# Designing a minibinder against a predicted ester cyclase

How does a small protein grip a surface where oily and polar groups lie side by side? This site offers leucines along a helix and methionines on neighbouring strands, interspersed with charged side chains and backbone groups that need hydrogen-bond partners. A binder has to cover the first kind without stranding the second.

Our target is a predicted ester cyclase from Pseudomonadota, or possibly one domain of it: MPALAARNLQPPDAGKIKEVYAPNVQWHGPLMKELYGTASVTHQTLALIGMIPDGAWLPQHICSNPCDEGGTKVAVRWIIEGHHLGYGELGKPTGERLFVMGMSHYHIINGKIVDEWVIYDHLALLAQIKLGQMEEA

We start from this 86-residue minibinder: MTFEELMNLSPEEFLEFEKELAKDPELFLKFFGDEFRRMLKSEPGLDDVVEFERFVEFDGNVFEVEFVADDDGDEIDVNIYREYRR

Every structure and binding outcome here is a computer prediction, not a measurement. Each step mutates the current lead, at first the starting design, and is judged against it.

1. Does E35L strengthen binding to the target? No, predicted binding gets much weaker. In the binder's third helix, Glu35 lies against the target's Pro30, Met32 and Ile119 and hydrogen-bonds to the backbone of Leu31 and Met32. With leucine, the model finds no reliable way to seat the binder. Leucine cannot accept those bonds, which probably explains the loss. We keep the starting design.

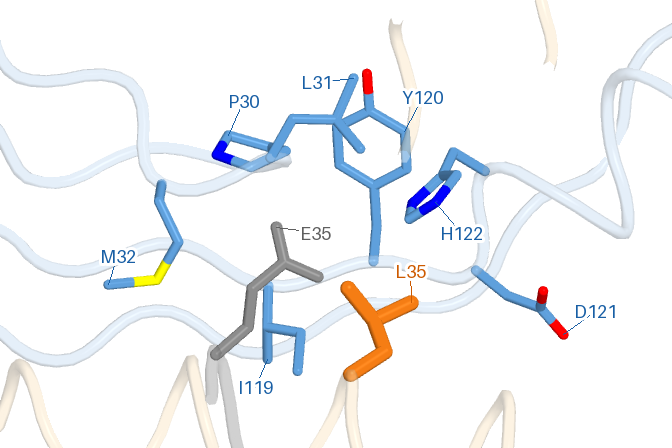
E35L near the target's Pro30, Leu31, Met32 and Ile119, with the old side chain gray, the new one orange and target residues blue. Dashes in these pictures mark polar contacts in a single prediction; the discussion ignores those that don't recur across predictions.

2. F14Y with E51L: good idea or bad idea? Good idea, as predicted affinity rises. In the binder's second helix, Tyr14 keeps phenylalanine's contacts with the target's Leu126, Ala127 and Lys130 and adds a hydrogen bond to the backbone of Leu123. The binder's loop residue 51 gives up a salt bridge to target Arg77 and now only grazes Met101. The new hydroxyl is a tempting explanation, but we cannot divide the credit. Both mutations enter the current lead.

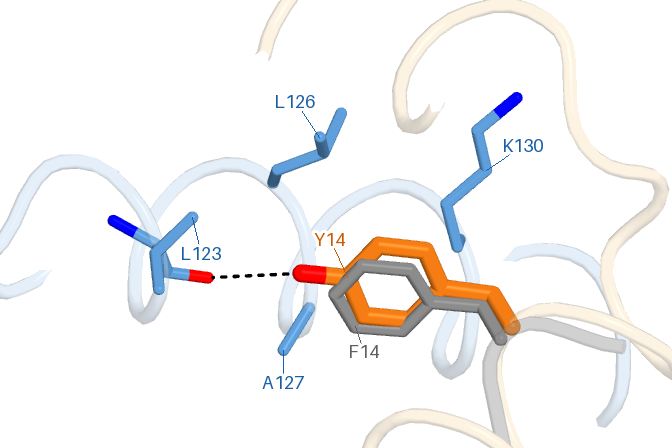
F14Y beside the target's Leu123, Leu126, Ala127 and Lys130.

3. Is R54P favourable or unfavourable? Favourable, by prediction. The binder's Arg54, in a loop, touches the target's Ala124 and forms a salt bridge with Asp121. Proline merely rests against Asp121, while elsewhere the binder's Arg38 gains hydrogen bonds to the backbone of target His28 and Val118. Proline restricts the backbone, so it may hold the loop in a shape worth more than the charge pair. This variant becomes the current lead.

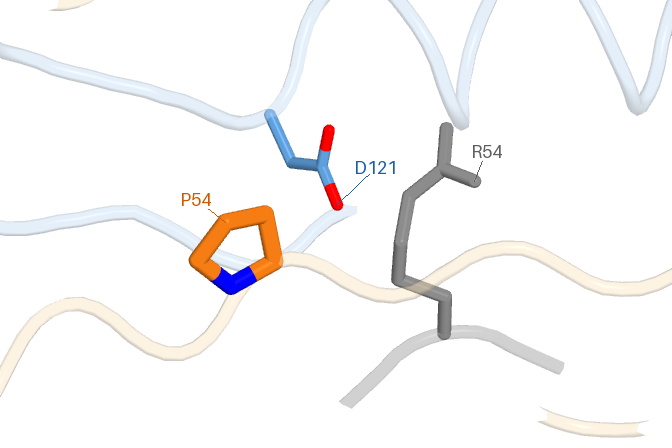
R54P next to the target's Asp121.

4. Do F55L and E57N together tighten binding? No, modelled binding falls sharply. Both sit in the binder's first strand. Phe55 touches the target's Ala124 and makes a backbone hydrogen bond to Asp121, whereas Leu55 meets Met101 instead. Residue 57 trades a glancing contact with target Leu131 for equally faint ones with Phe99 and Gln128. The strand may have slipped, though either mutation could be responsible. Neither is kept.

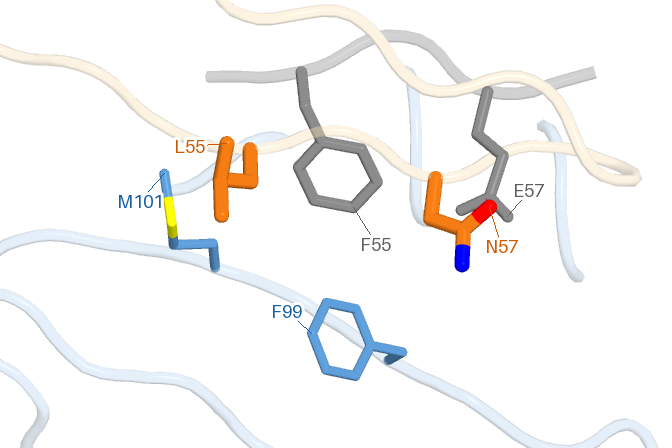
F55L and E57N with the target's Phe99 and Met101.

5. What about P54E, a good idea or a bad one? A bad one, with a steep drop in expected binding. The binder's Pro54 rests against the target's Asp121, and the glutamate variant has no dependable bound arrangement. Glutamate both frees the backbone and brings a negative charge toward another, and either could hurt. Proline stays.

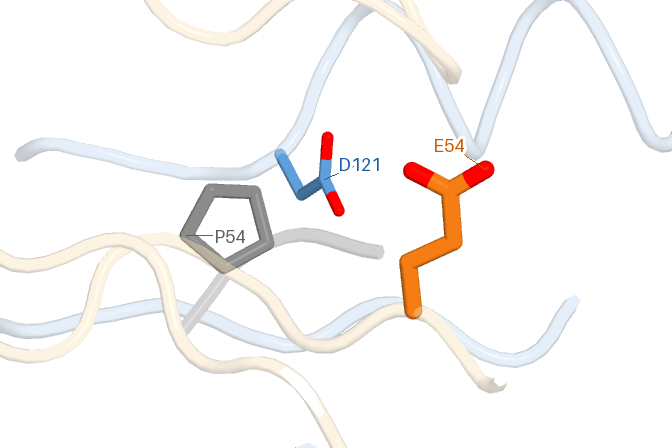
P54E alongside the target's Asp121.

6. Is the pair F3Y and M39F favourable or unfavourable? It is predicted to be strongly unfavourable. In the binder's first helix, Tyr3 keeps the target's Leu31, His122 and Leu126 as neighbours and adds a hydrogen bond to His122. In the third helix, Phe39 retains methionine's contacts on the target's strands. These contacts do not explain the loss, although the binder's Leu15, Phe31 and Phe32 each lose a partner, hinting at a wider shift. We drop both mutations.

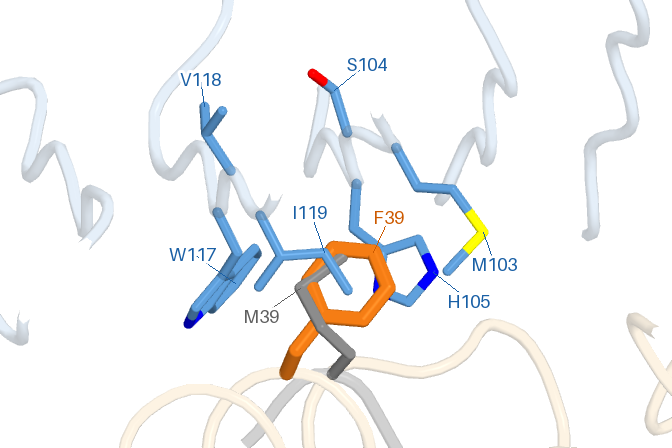
M39F among the target's Met103, Ser104, His105, Trp117, Val118 and Ile119.

7. Does combining E18Y and S42I improve binding? No, computed binding weakens. In the binder's second helix, Glu18 hardly reaches the target's Ala127, while Tyr18 covers Leu123, Ala124 and Ala127. In the third helix, however, Ser42 hydrogen-bonds to target His105 and touches Trp117, whereas Ile42 just brushes His105. The lost polar bonds plausibly outweigh the added surface, but neither mutation is tested alone. The current lead stands.

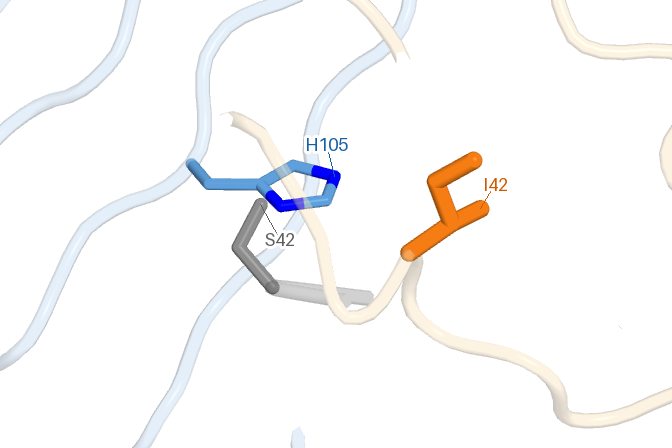
S42I facing the target's His105.

8. Is E35Y with F36Y a good idea or a bad idea? Bad, because predicted affinity plunges. Within the binder's third helix, Glu35 bonds to the backbone of target Leu31, and Phe36 only skims Ile119. With two tyrosines, no convincing complex emerges. This fits the need for a carboxylate suggested by step 1, although Tyr36 may share the blame. Both are set aside.

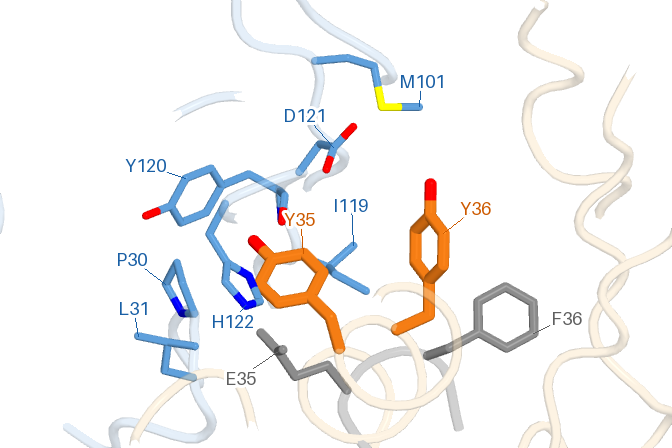
E35Y and F36Y near the target's Pro30, Leu31, Ile119 and His122.

9. Are P11I and L46R together favourable or unfavourable? Very unfavourable in the model. Pro11, early in the binder's second helix, touches the target's Met134, and the binder's loop residue Leu46 lies against target Cys63 and Asn65. The variant cannot be placed with confidence. Losing proline might disturb the helix's start, or arginine might suit leucine's niche poorly, and we cannot tell which. We retain neither.

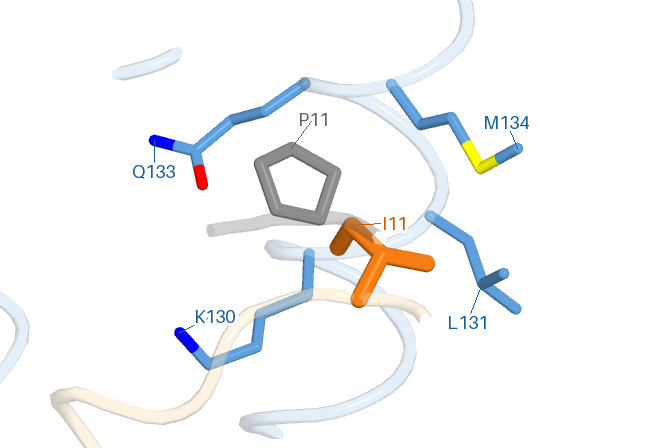
P11I by the target's Lys130, Leu131, Gln133 and Met134.

10. Do F32M and F55E make binding stronger? No, it is predicted to be far weaker. Phe32, in the binder's third helix, covers the target's Asp121, His122 and Leu123, and the binder's Phe55 meets Asp121 and Ala124. After the mutations, the binding position is uncertain. Removing both rings and placing an acid near Asp121 are each plausible causes. The phenylalanines remain.

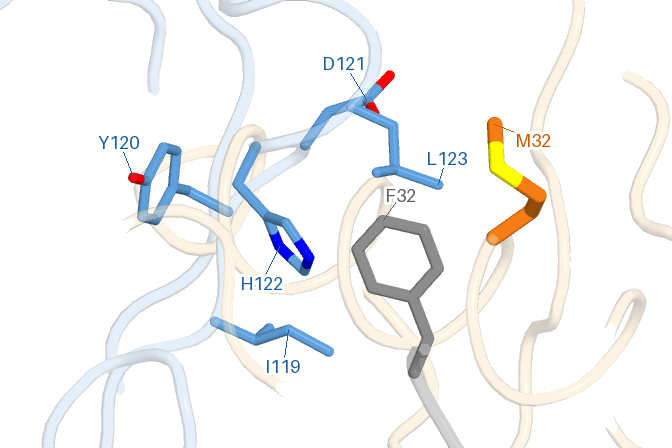
F32M against the target's Asp121, His122 and Leu123.

11. F3I plus E57R: good idea or bad? Bad, with modelled affinity well down. The binder's Phe3 spans the target's Leu31, His122 and Leu126, but the shorter isoleucine misses Leu126. The binder's Arg57 exchanges glutamate's faint contact with target Leu131 for faint ones with Asp121, Ala124, Gln128 and Glu135, forming no salt bridge. Poorer coverage of the leucines may contribute, though the pair hides each mutation's share. The current lead is unchanged.

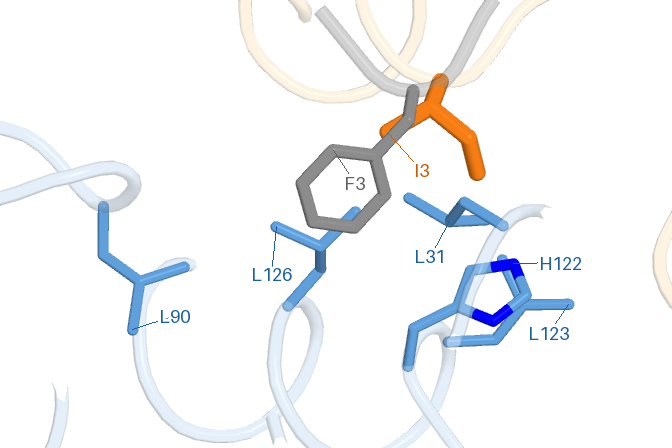
F3I amid the target's Leu31, Leu90, His122, Leu123 and Leu126.

12. Would you call F67Y favourable or unfavourable? The prediction is heavily unfavourable. Residue 67, in the binder's second strand, has no lasting contact with the target in either form, so direct contacts offer no explanation. Elsewhere, the binder's Arg38 and Phe55 lose hydrogen bonds to target Val118 and Asp121, respectively. Perhaps the hydroxyl disturbs the binder's own core. Phe67 stays.

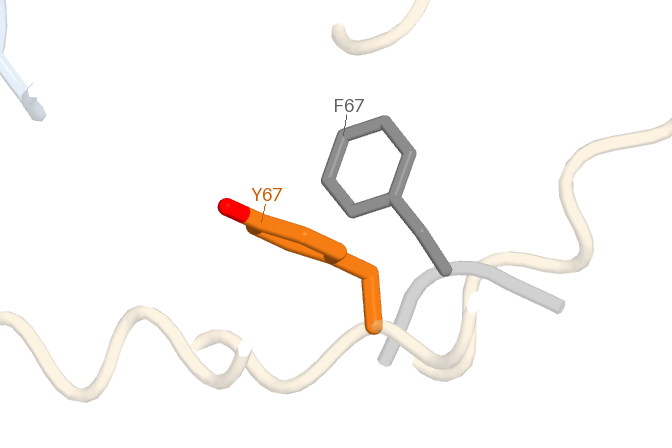
F67Y, with no target residue close enough to be drawn.

13. Does F52L strengthen binding? No, computed binding drops a long way. From its loop, the binder's Phe52 reaches the target's Met101, Ile119, Tyr120 and Asp121. With leucine, the model settles on no trustworthy complex. Since leucine is also hydrophobic, we can infer that the ring's size and flat shape matter. We keep Phe52.

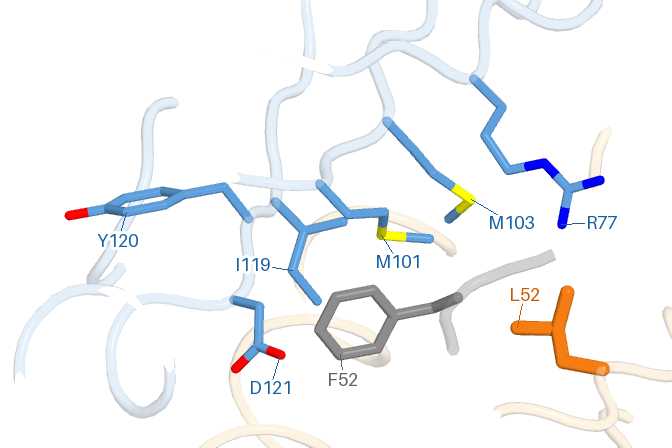
F52L near the target's Met101, Ile119, Tyr120 and Asp121.

14. Is M39F on its own a good idea or a bad idea? A bad idea, as expected affinity falls steeply. Like methionine, the binder's Phe39 touches the target's Met103, Ser104, His105, Trp117, Val118 and Ile119 and keeps a backbone hydrogen bond to His105. Yet the binder's Leu15, Phe31 and Phe32 lose target Leu131, Leu123 and Asp121, respectively, as in step 6. A rigid ring may displace the helices where flexible methionine adapts. This mutation suffices for a large loss, leaving the effect of F3Y unknown. Met39 stays.

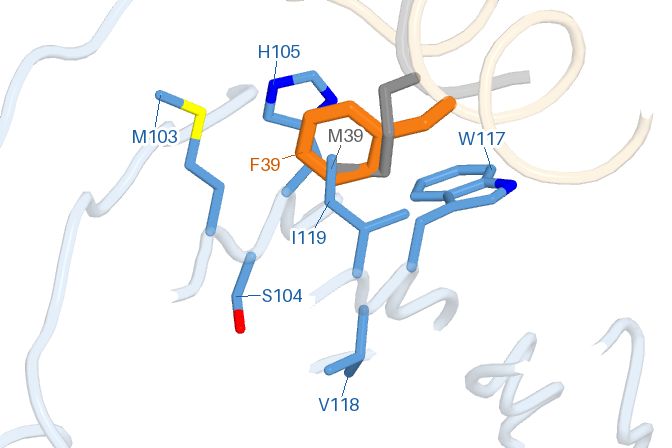
M39F beside the target's Met103, His105, Trp117 and Ile119.

15. Is P44D with F52L favourable or unfavourable? Markedly unfavourable, the model predicts. The binder's loop residue Pro44 touches the target's Lys73, Val74 and Ala75 and makes a backbone hydrogen bond to Asn65. Asp44 has only a backbone bond to Lys73, and the binder's Leu52 holds no persistent target contact. F52L is already costly alone, so we learn little about P44D. Neither goes forward.

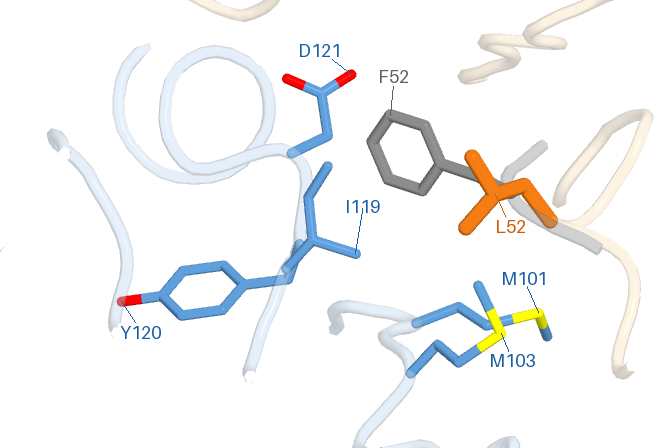
F52L with the target's Met101, Met103, Ile119, Tyr120 and Asp121.

16. Do E12T and Y14H increase affinity? No, the predicted decrease is large. In the binder's second helix, Glu12 touches the target's Met134, while Tyr14 lies across Leu126, Ala127 and Lys130 and bonds to the backbone of Leu123. The variant yields no credible binding position. Histidine, shorter and more polar, may replace tyrosine poorly, but threonine could also contribute. We discard both.

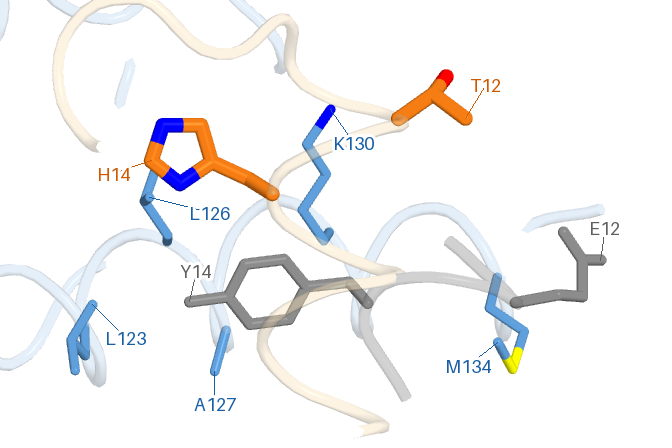
Y14H and E12T along the target's Leu123, Leu126, Ala127, Lys130 and Met134.

17. And P54W, good idea or bad? Bad, with much weaker computed binding. The binder's Trp54 keeps proline's contact with target Asp121 and adds Tyr120, but the binder's Phe55 loses its backbone bond to Asp121 and its contact with Ala124. Proline outperforms arginine, glutamate and tryptophan here, suggesting that loop shape counts for more than side-chain reach. Pro54 remains.

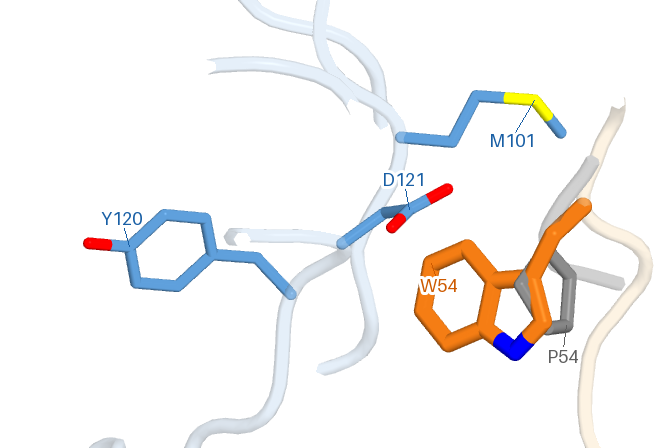
P54W next to the target's Met101, Tyr120 and Asp121.

The best design overall comes from step 3, carries F14Y, E51L and R54P, and is predicted to bind far better than the start, with a confidently modelled interface: MTFEELMNLSPEEYLEFEKELAKDPELFLKFFGDEFRRMLKSEPGLDDVVLFEPFVEFDGNVFEVEFVADDDGDEIDVNIYREYRR

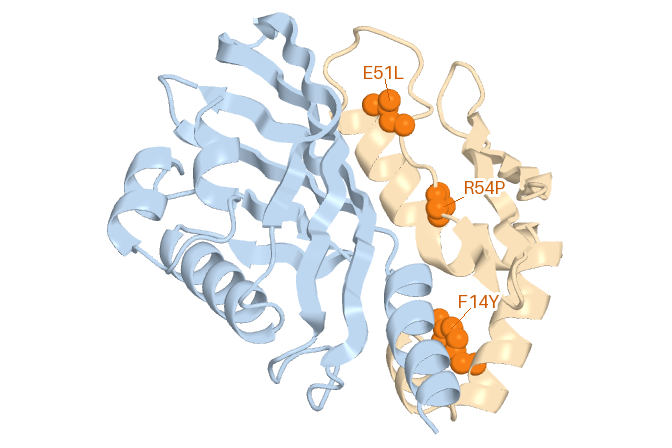
The whole final complex, with the target pale blue, the binder pale orange and side chains that differ from the start as orange spheres.

So what does this target want? On its strands and nearby loops, the predictions favour the binder's Glu35 for bonding to exposed backbone, flexible Met39 for the surface around His105 and Trp117, and aromatic Phe52 across Met101 and Ile119. They also favour proline at binder position 54, beside target Asp121. Single mutations support each of these choices.

With less certainty, because the evidence comes from paired mutations, they favour binder aromatics at 3, 14, 32 and 55 along the target's helix, including a tyrosine at 14 that can reach the backbone of Leu123, and a small polar serine at 42 for target His105. The binder's Arg38, never mutated, adds backbone hydrogen bonds and a salt bridge to target Glu34.

The predictions argue against replacing the binder's polar anchors with hydrophobic groups, shrinking the ring at 52, putting one at 39, or placing an acid or a bulky residue at 54. They also warn against assuming that a residue away from the interface, such as the binder's Phe67, is free to change.